# A minibinder against a DUF4440 protein from Acrobeloides nanus

The target was a DUF4440 domain-containing protein from the nematode Acrobeloides nanus, possibly just one domain of it. The site lay across its β-strands and neighbouring loops, a surface mixing hydrophobic and charged side chains.

Target sequence: MVLSQAQIDEIASNFHEKFVKFLALRDPLKVAACYEPNAVLIQSGQETKVWFGREQITQMLKLFLANYNPNAGDKLTQSLATPNGEYVILQGICEEGGNWKPYEVVLRKQSDGSYLITRDEFKV

Starting binder, a helical protein of 72 residues: QNLSNLSDEEYLNYLRQFLAIFIDMLRQYKGGDSKKFDKYVLKKIKEFEKHGVEITDEEQKYVDKVEKALKQ

Predicted structure:
């Protein structure tokens, strides 16, 4: 039971499209629900910050979404997965102030077959 | 509490949780056209080690197995 690259890309695309849709709605609760309850969000680069758990991530999202520009660029550049699809990794770049910065999201398959974020890193 | 400033111990503990995820990826590995994925996962594990995360002897076995396979 080995996933093809096309299957991996489809899983990643579907998740990414949903996530961006919730960002565009500026709905911090819907965005936070895309994370596992014990997920970790990491800001890296010039300044390191960490939010752990859905509660801290929700509070960060409330601040982030207040000024979120849904027209900012975002491009999924690569998706990787374990052969059985238990973990799917999304890698991409997003635009901030005219600069493109990388991000990396690790999805984990849930018991119901859906995917949630277990680790999310974005560079600033 | 919008932002978290973890102690060094708390931060290291979360790095160990991330390491466990990447090790689990190696354990599920059955070969094939996956050298790009293997190299990526190994690079991440080495980055966590550079930040001071210690891996167990059992975890090192999976790392060594994959590294050997990549070198042929």
């Amino acid at each position: 039971m080995v996933l093809s690259q096309a299957q991996i890309d489809e899983i990643a695309s579907n998740f990414h499209e949903k996530f961006v849709k919730f960002l565009a709605l500026r709905d911090p609760l819907k965005v936070a629900a895309c994370y596992e309850p014990n997920a970790v969000l990491i800001q890296s680069g010039q300044e390191t910050k960490v939010w752990f758990g859905r509660e801290q991530i929700t509070q960060m999202l409330k601040l982030f979404l207040a000024n979120y520009n849904p027209n900012a660029g975002d491009k999924l550049t690569q998706s990787l997965a374990t052969p059985n699809g238990e973990y799917v990794i999304l890698q991409g770049i997003c635009e901030e102030g005219g600069n493109w910065k990388p991000y990396e999201v690790v999805l984990r398959k849930q018991s119901d077959g859906s995917y949630l974020i277990t680790r999310d890193e974005f560079k600033v | 509490q919008n932002l978290s400033n973890l102690s060094d111990e708390e931060y290291l503990n979360y790095l160990r949780q991330f390491l466990a995820i990447f090790i689990d990826m190696l354990r599920q590995y059955k070969g094939g056209d996956s050298k790009k994925f293997d190299k990526y996962v190994l690079k991440k594990i080495k980055e966590f080690e550079k930040h001071g995360v210690e891996i167990t002897d059992e975890e090192q076995k999976y790392v060594d197995k994959v590294e050997k396979a990549l070198k042929q």

Nothing was measured at the bench: the structures were computed, and each effect was judged by a computed score.

## Trial 1

Q28F replaced a glutamine in the binder's first helix that hydrogen-bonded to target Glu86. Predicted affinity rose, and the variant became the running best. The new ring lay against target Thr82, Glu86 and Tyr87, while binder Asp24 no longer sat close to the like-charged Glu86. Broader packing probably outweighed an exposed hydrogen bond that water could replace.

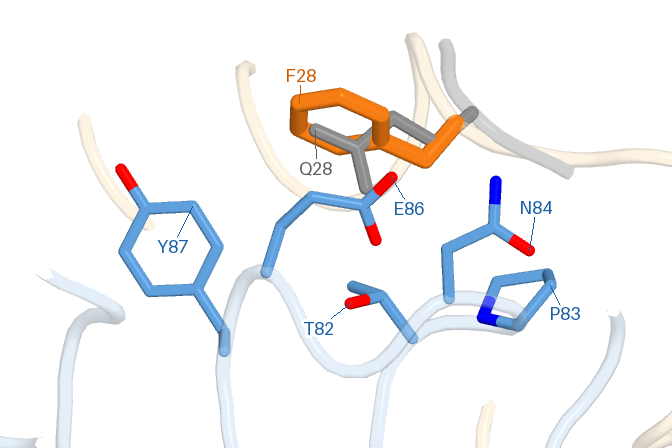
Q28F near target Thr82, Glu86 and Tyr87, with the old side chain gray, the new one orange and target residues blue. Throughout, dashed lines are the polar contacts of just the one model drawn; some don't hold up in repeat predictions, and the text doesn't count them.

## Trial 2

F18N changed a first-helix phenylalanine that touched target Val40, Ile42 and Arg119. Predicted affinity increased greatly, and the mutation was kept. Asn18 gave up the two hydrophobic partners but hydrogen-bonded to Arg119, and the binder's N-terminal loop made new contacts with target Thr48 and Lys49. A small amide may suit the arginine better than a bulky ring, and may have let the binder settle differently.

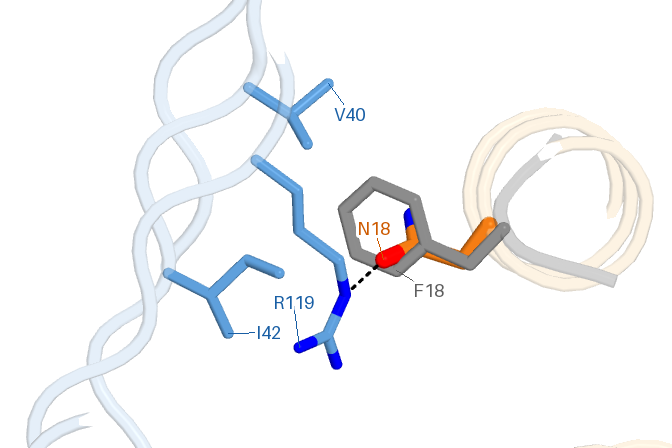
F18N beside target Val40, Ile42 and Arg119.

## Trial 3

N13R and M25I in the first helix came with F37L and F48Y in the second. Binder Asn13 had no steady partner, and Phe48 only grazed target Arg119. Met25 covered target Thr82, Tyr87, Ile89 and Val106, while Phe37 covered target Leu80, Ala81, Thr82 and Ile89.

The combination was superior by the score and was carried forward. Arg13 reached target Phe52, and Tyr48 hydrogen-bonded to Arg119. Ile25 retained only Tyr87, and Leu37 only Leu80 and Thr82. The new contacts may have compensated for the reduced packing, but no single mutation could be credited.

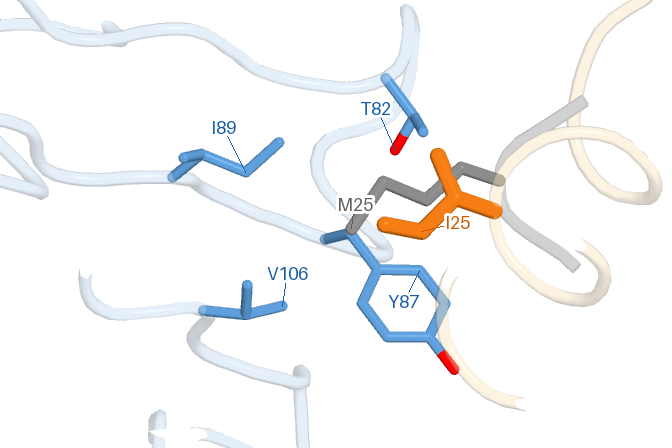
M25I with target Thr82, Tyr87, Ile89 and Val106.

## Trial 4

K44E reversed a charge in the second helix, where the lysine formed salt bridges with target Glu104 and Glu121 but lay near the positive Arg119. Predicted affinity was essentially unchanged, so the running best stood. Glu44 bridged to Arg119 and instead faced a like charge in Glu104. In this mixed patch, either sign apparently bought both attraction and repulsion.

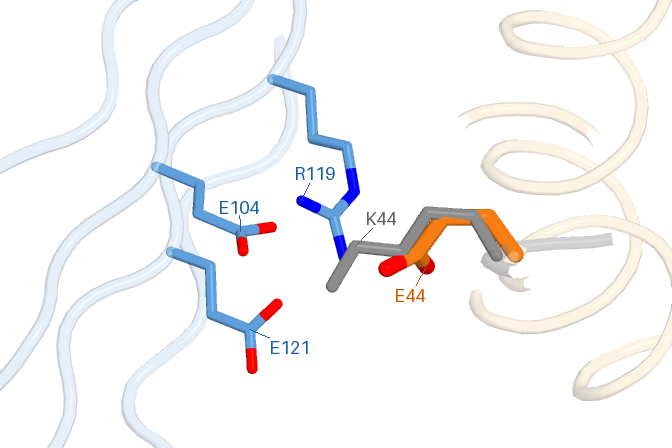
K44E among target Glu104, Arg119 and Glu121.

## Trial 5

R16K and Q17V altered neighbours in the first helix. Binder Arg16 had no steady target contact, while Gln17 touched target Val40 and hydrogen-bonded to the backbone of target Asn38. Predicted affinity increased, and both mutations joined the running best. Lys16 also stayed clear of the target, and Val17 kept only the Val40 contact. Matching one hydrophobic side chain with another plausibly helped, although the two mutations were not separated.

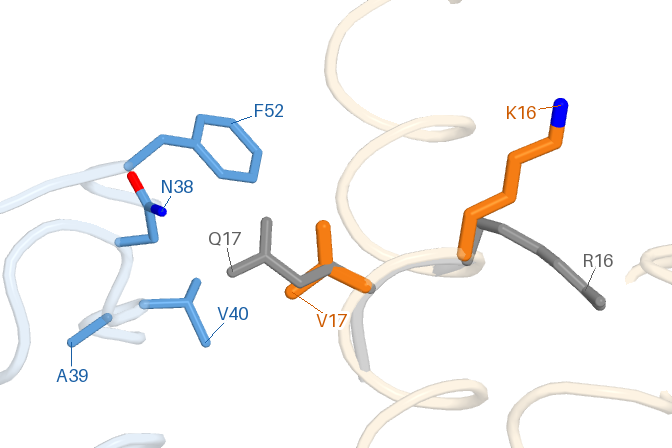
Q17V and R16K, shown with target Asn38, Ala39, Val40 and Phe52.

## Trial 6

R13T, N18K, D24A and Y40I were tried together. Binder Arg13 had rested on target Phe52, and Asn18 and Asp24 had hydrogen-bonded to target Arg119 and Tyr87, respectively. Tyr40, in the second helix, had lain across target Leu80, Ile89 and Glu104, hydrogen-bonding to the last.

The variant was far inferior by the score and was dropped. It could not be placed confidently on the target, so no new contacts could be read. A lysine facing Arg119 and the loss of the tyrosine were both reasonable suspects.

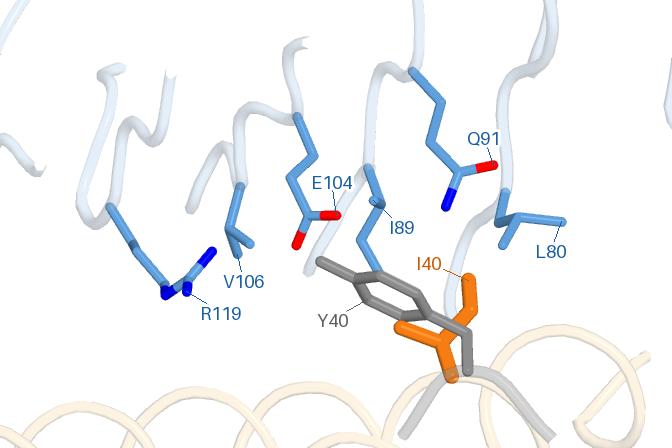
Y40I, with the variant laid onto the earlier design's pose, near target Leu80, Ile89, Glu104 and Arg119.

## Trial 7

N5D changed an N-terminal loop residue that brushed target Glu47 and Thr48, and D24S replaced the aspartate bonded to target Tyr87. Predicted affinity fell, and neither was kept. Asp5 made no steady contact, and Ser24 hardly reached Tyr87. The cost could have come from the lost hydrogen bond or from placing a negative charge near Glu47.

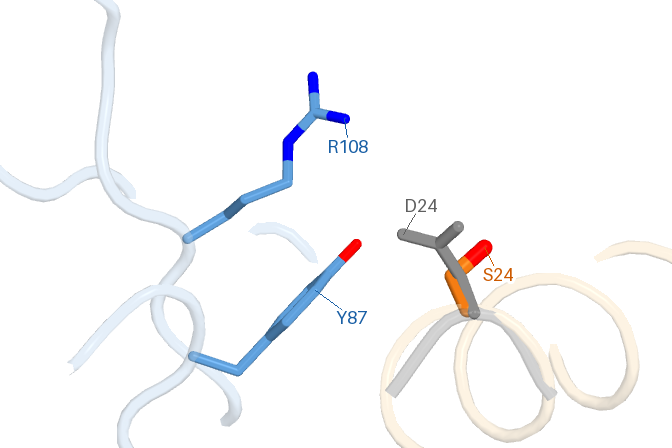
D24S next to target Tyr87 and Arg108.

## Trial 8

F28N was combined with G31P, I45V and E67K. Of the original binder residues, only Phe28 had steady target partners: Thr82, Glu86 and Tyr87. Predicted affinity decreased sharply, leaving the running best in place. Asn28 merely skimmed that patch, the other three still made no steady contact, and binder Lys36 lost its hydrogen bond to target Gln78. Losing the ring was the likeliest cause, given trial 1, though proline in place of a flexible loop glycine could also have strained the binder.

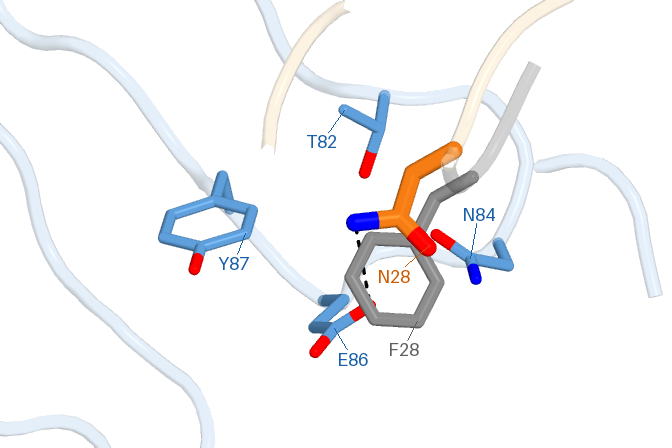
F28N facing target Thr82, Asn84, Glu86 and Tyr87.

## Trial 9

This trial introduced E10D, R13F, I21G and Y40F. Binder Glu10 grazed target Phe52, Arg13 leaned on it, Ile21 touched target Thr118, and Tyr40 hydrogen-bonded to target Glu104. The set proved far inferior by the score and was discarded.

Asp10 and Phe13 made much the same contacts as their predecessors, but Gly21 scarcely met the target. Phe40 preserved the packing without the hydroxyl that had bonded to Glu104. That loss and a helix-weakening glycine could each have contributed.

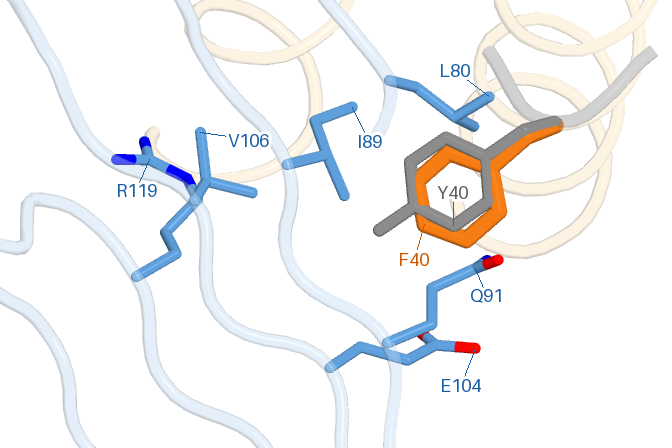
Y40F over target Leu80, Ile89 and Glu104.

## Trial 10

N18Q lengthened the amide bonded to target Arg119, and I25M restored methionine where isoleucine touched only target Tyr87. Predicted affinity decreased, so the pair was set aside. Yet Gln18 kept the hydrogen bond, and Met25 regained target Thr82, Ile89 and Val106. The contacts did not explain the decline, though longer, more flexible side chains may cost more to hold in place.

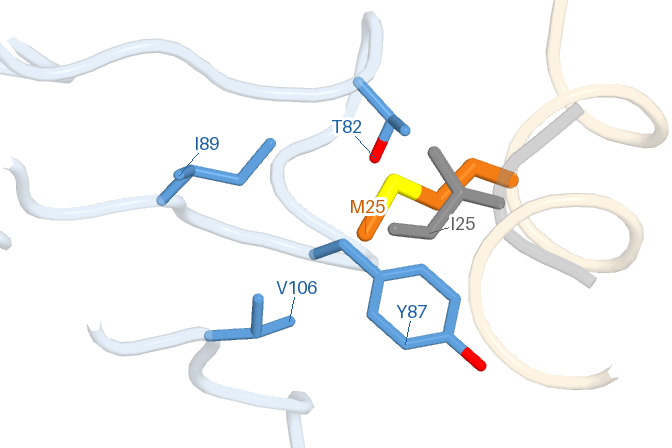
I25M alongside target Thr82, Tyr87, Ile89 and Val106.

## Trial 11

Y14L replaced a first-helix tyrosine that spanned target Ile42 and Val50. The variant was inferior by the score, and the running best kept its tyrosine. Leu14 reached only Ile42, so reduced hydrophobic coverage may have mattered, at least in this sequence background.

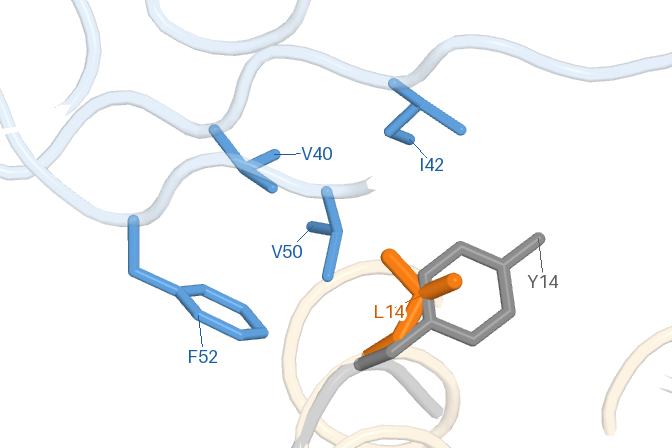
Y14L near target Val40, Ile42, Val50 and Phe52.

## Trial 12

F22D put a negative charge where a first-helix phenylalanine lay against target Val106 and Arg119. Predicted affinity fell steeply, and the mutation was rejected. Asp22 did form a salt bridge with Arg119, but lost the contact with Val106. The bridge probably could not repay the loss of the ring and the cost of stripping water from a carboxylate.

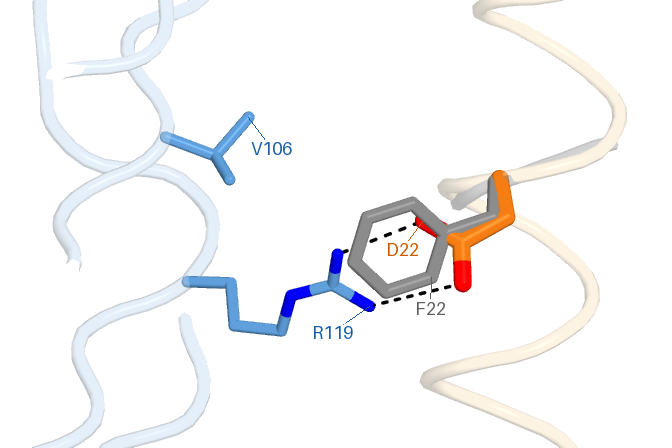
F22D with target Val106 and Arg119.

## Trial 13

R13E, I21M, D24A and Y29M changed binder residues that touched target Phe52, Thr118, Tyr87 and Pro83, respectively. Predicted affinity held about level, and the running best was retained. Glu13 still rested on Phe52, and Met21 spread across target Val106, Thr118 and Arg119, while Ala24 and Met29 made only glancing contacts. Neither the positive charge at 13 nor the Asp24 hydrogen bond appeared essential, although the methionine's extra packing may have masked losses.

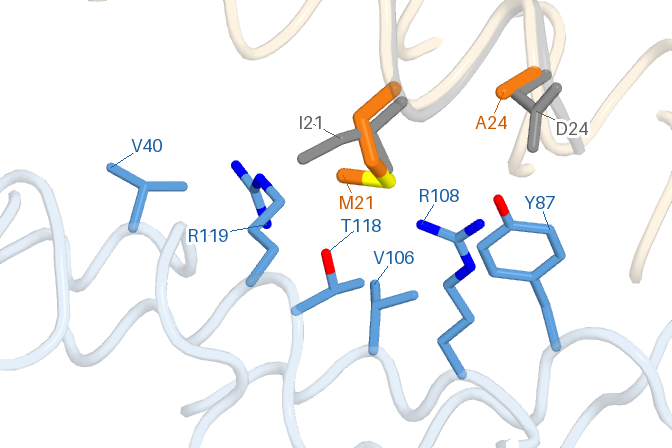
I21M and D24A, with target Tyr87, Val106, Thr118 and Arg119.

## Trial 14

R13Y replaced the arginine on target Phe52, and K44S replaced the lysine bridging target Glu104 and Glu121. This variant was inferior by the score and went no further. Tyr13 kept the Phe52 contact, whereas Ser44 had no steady partner. With trial 4, this suggested that position 44 benefited from a salt bridge of either sign, though a cost from R13Y was not excluded.

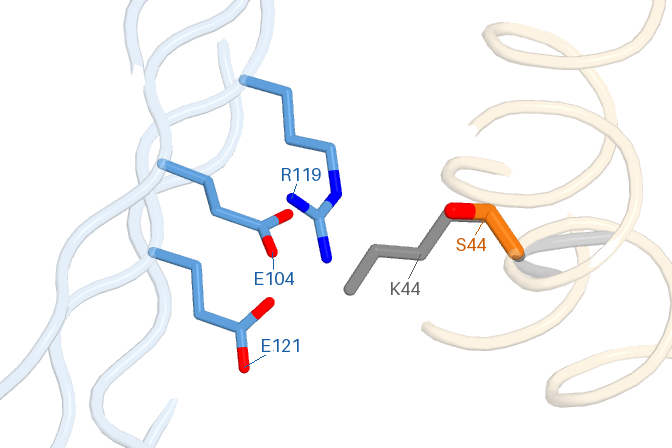
K44S opposite target Glu104, Arg119 and Glu121.

## Trial 15

Y14L was paired with V53A. Binder Tyr14 spanned target Ile42 and Val50, while Val53, in a binder loop, had no steady target contact. Predicted affinity rose, and the pair was adopted. Leu14 again touched only Ile42, and Ala53 stayed off the target. Elsewhere, binder Lys30 and Asp33 gained contact with target Pro83, and Asp33 with target Val2, while a few other contacts lapsed.

Since Y14L alone had been unfavorable on the same running best, V53A made the difference, at least alongside Leu14. No direct contact explained this, but a small change in the binder's own packing might have.

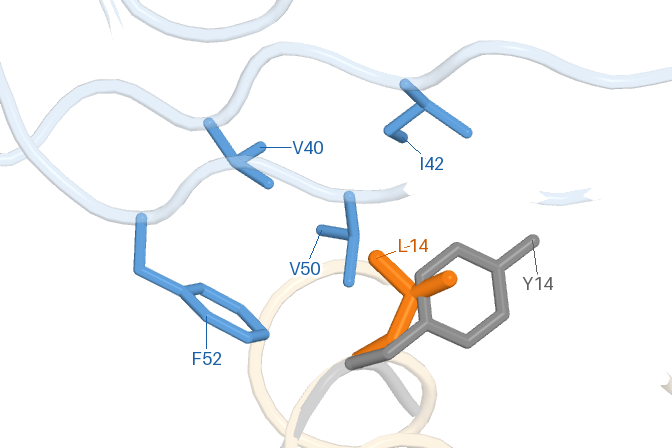
Y14L, shown with target Val40, Ile42, Val50 and Phe52.

## Trial 16

Q1M changed the binder's first residue, which had no steady partner, and F22A removed the ring resting on target Arg119. Predicted affinity decreased, and the running best stayed. Met1 picked up target Ile42, but Ala22 lost touch with the target. As in trial 12, losing the phenylalanine was the probable cost, though here it was not isolated.

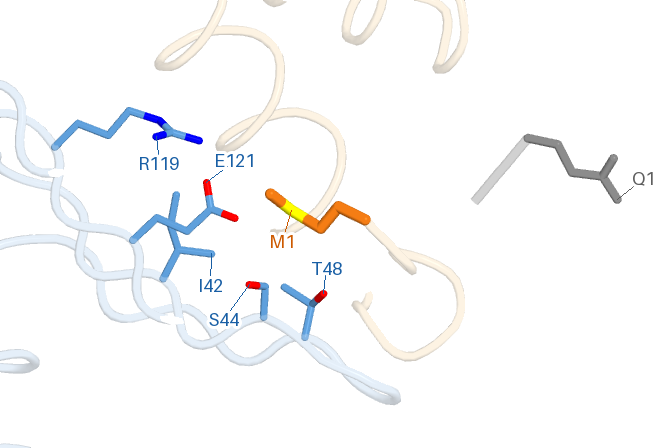
Q1M, with the old binder laid onto the new pose, near target Ile42, Ser44 and Thr48.

## The overall best design

The best design came from trial 15 and carried N13R, Y14L, R16K, Q17V, F18N, M25I, Q28F, F37L, F48Y and V53A. It was far superior to the start by the score, with a confidently predicted interface.

Final sequence: QNLSNLSDEEYLRLLKVNLAIFIDILRFYKGGDSKKLDKYVLKKIKEYEKHGAEITDEEQKYVDKVEKALKQ

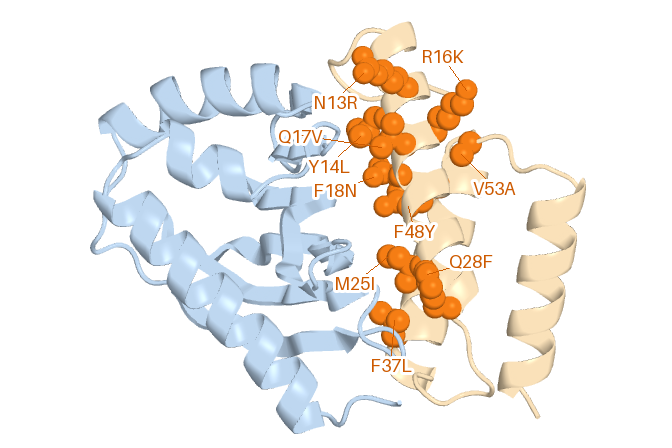
The final complex, with the target pale blue, the binder pale orange and side chains that differ from the start as orange spheres.

## What this target wants from a binder

Around target Arg119, the predictions favored a short, neutral hydrogen-bonding side chain at binder position 18 and phenylalanine at 22. They also favored phenylalanine at 28, against target Thr82, Glu86 and Tyr87. Single mutations supported these three choices.

The evidence from grouped mutations was less certain. It favored tyrosines at binder positions 40 and 48, bonding to target Glu104 and Arg119, and compact hydrophobic residues at 17, 25 and 37, facing target Val40, Tyr87 and Leu80, respectively. Position 44 accepted either charge, and the choice at 14 depended on the residue at 53.

The predictions argued against giving up the rings at 22 and 28, even for a salt bridge at 22. More tentatively, they disfavored longer side chains at 18, glycine at 21, serine at 44 and loss of the hydroxyl at 40. Extra contacts alone did not reliably raise predicted affinity.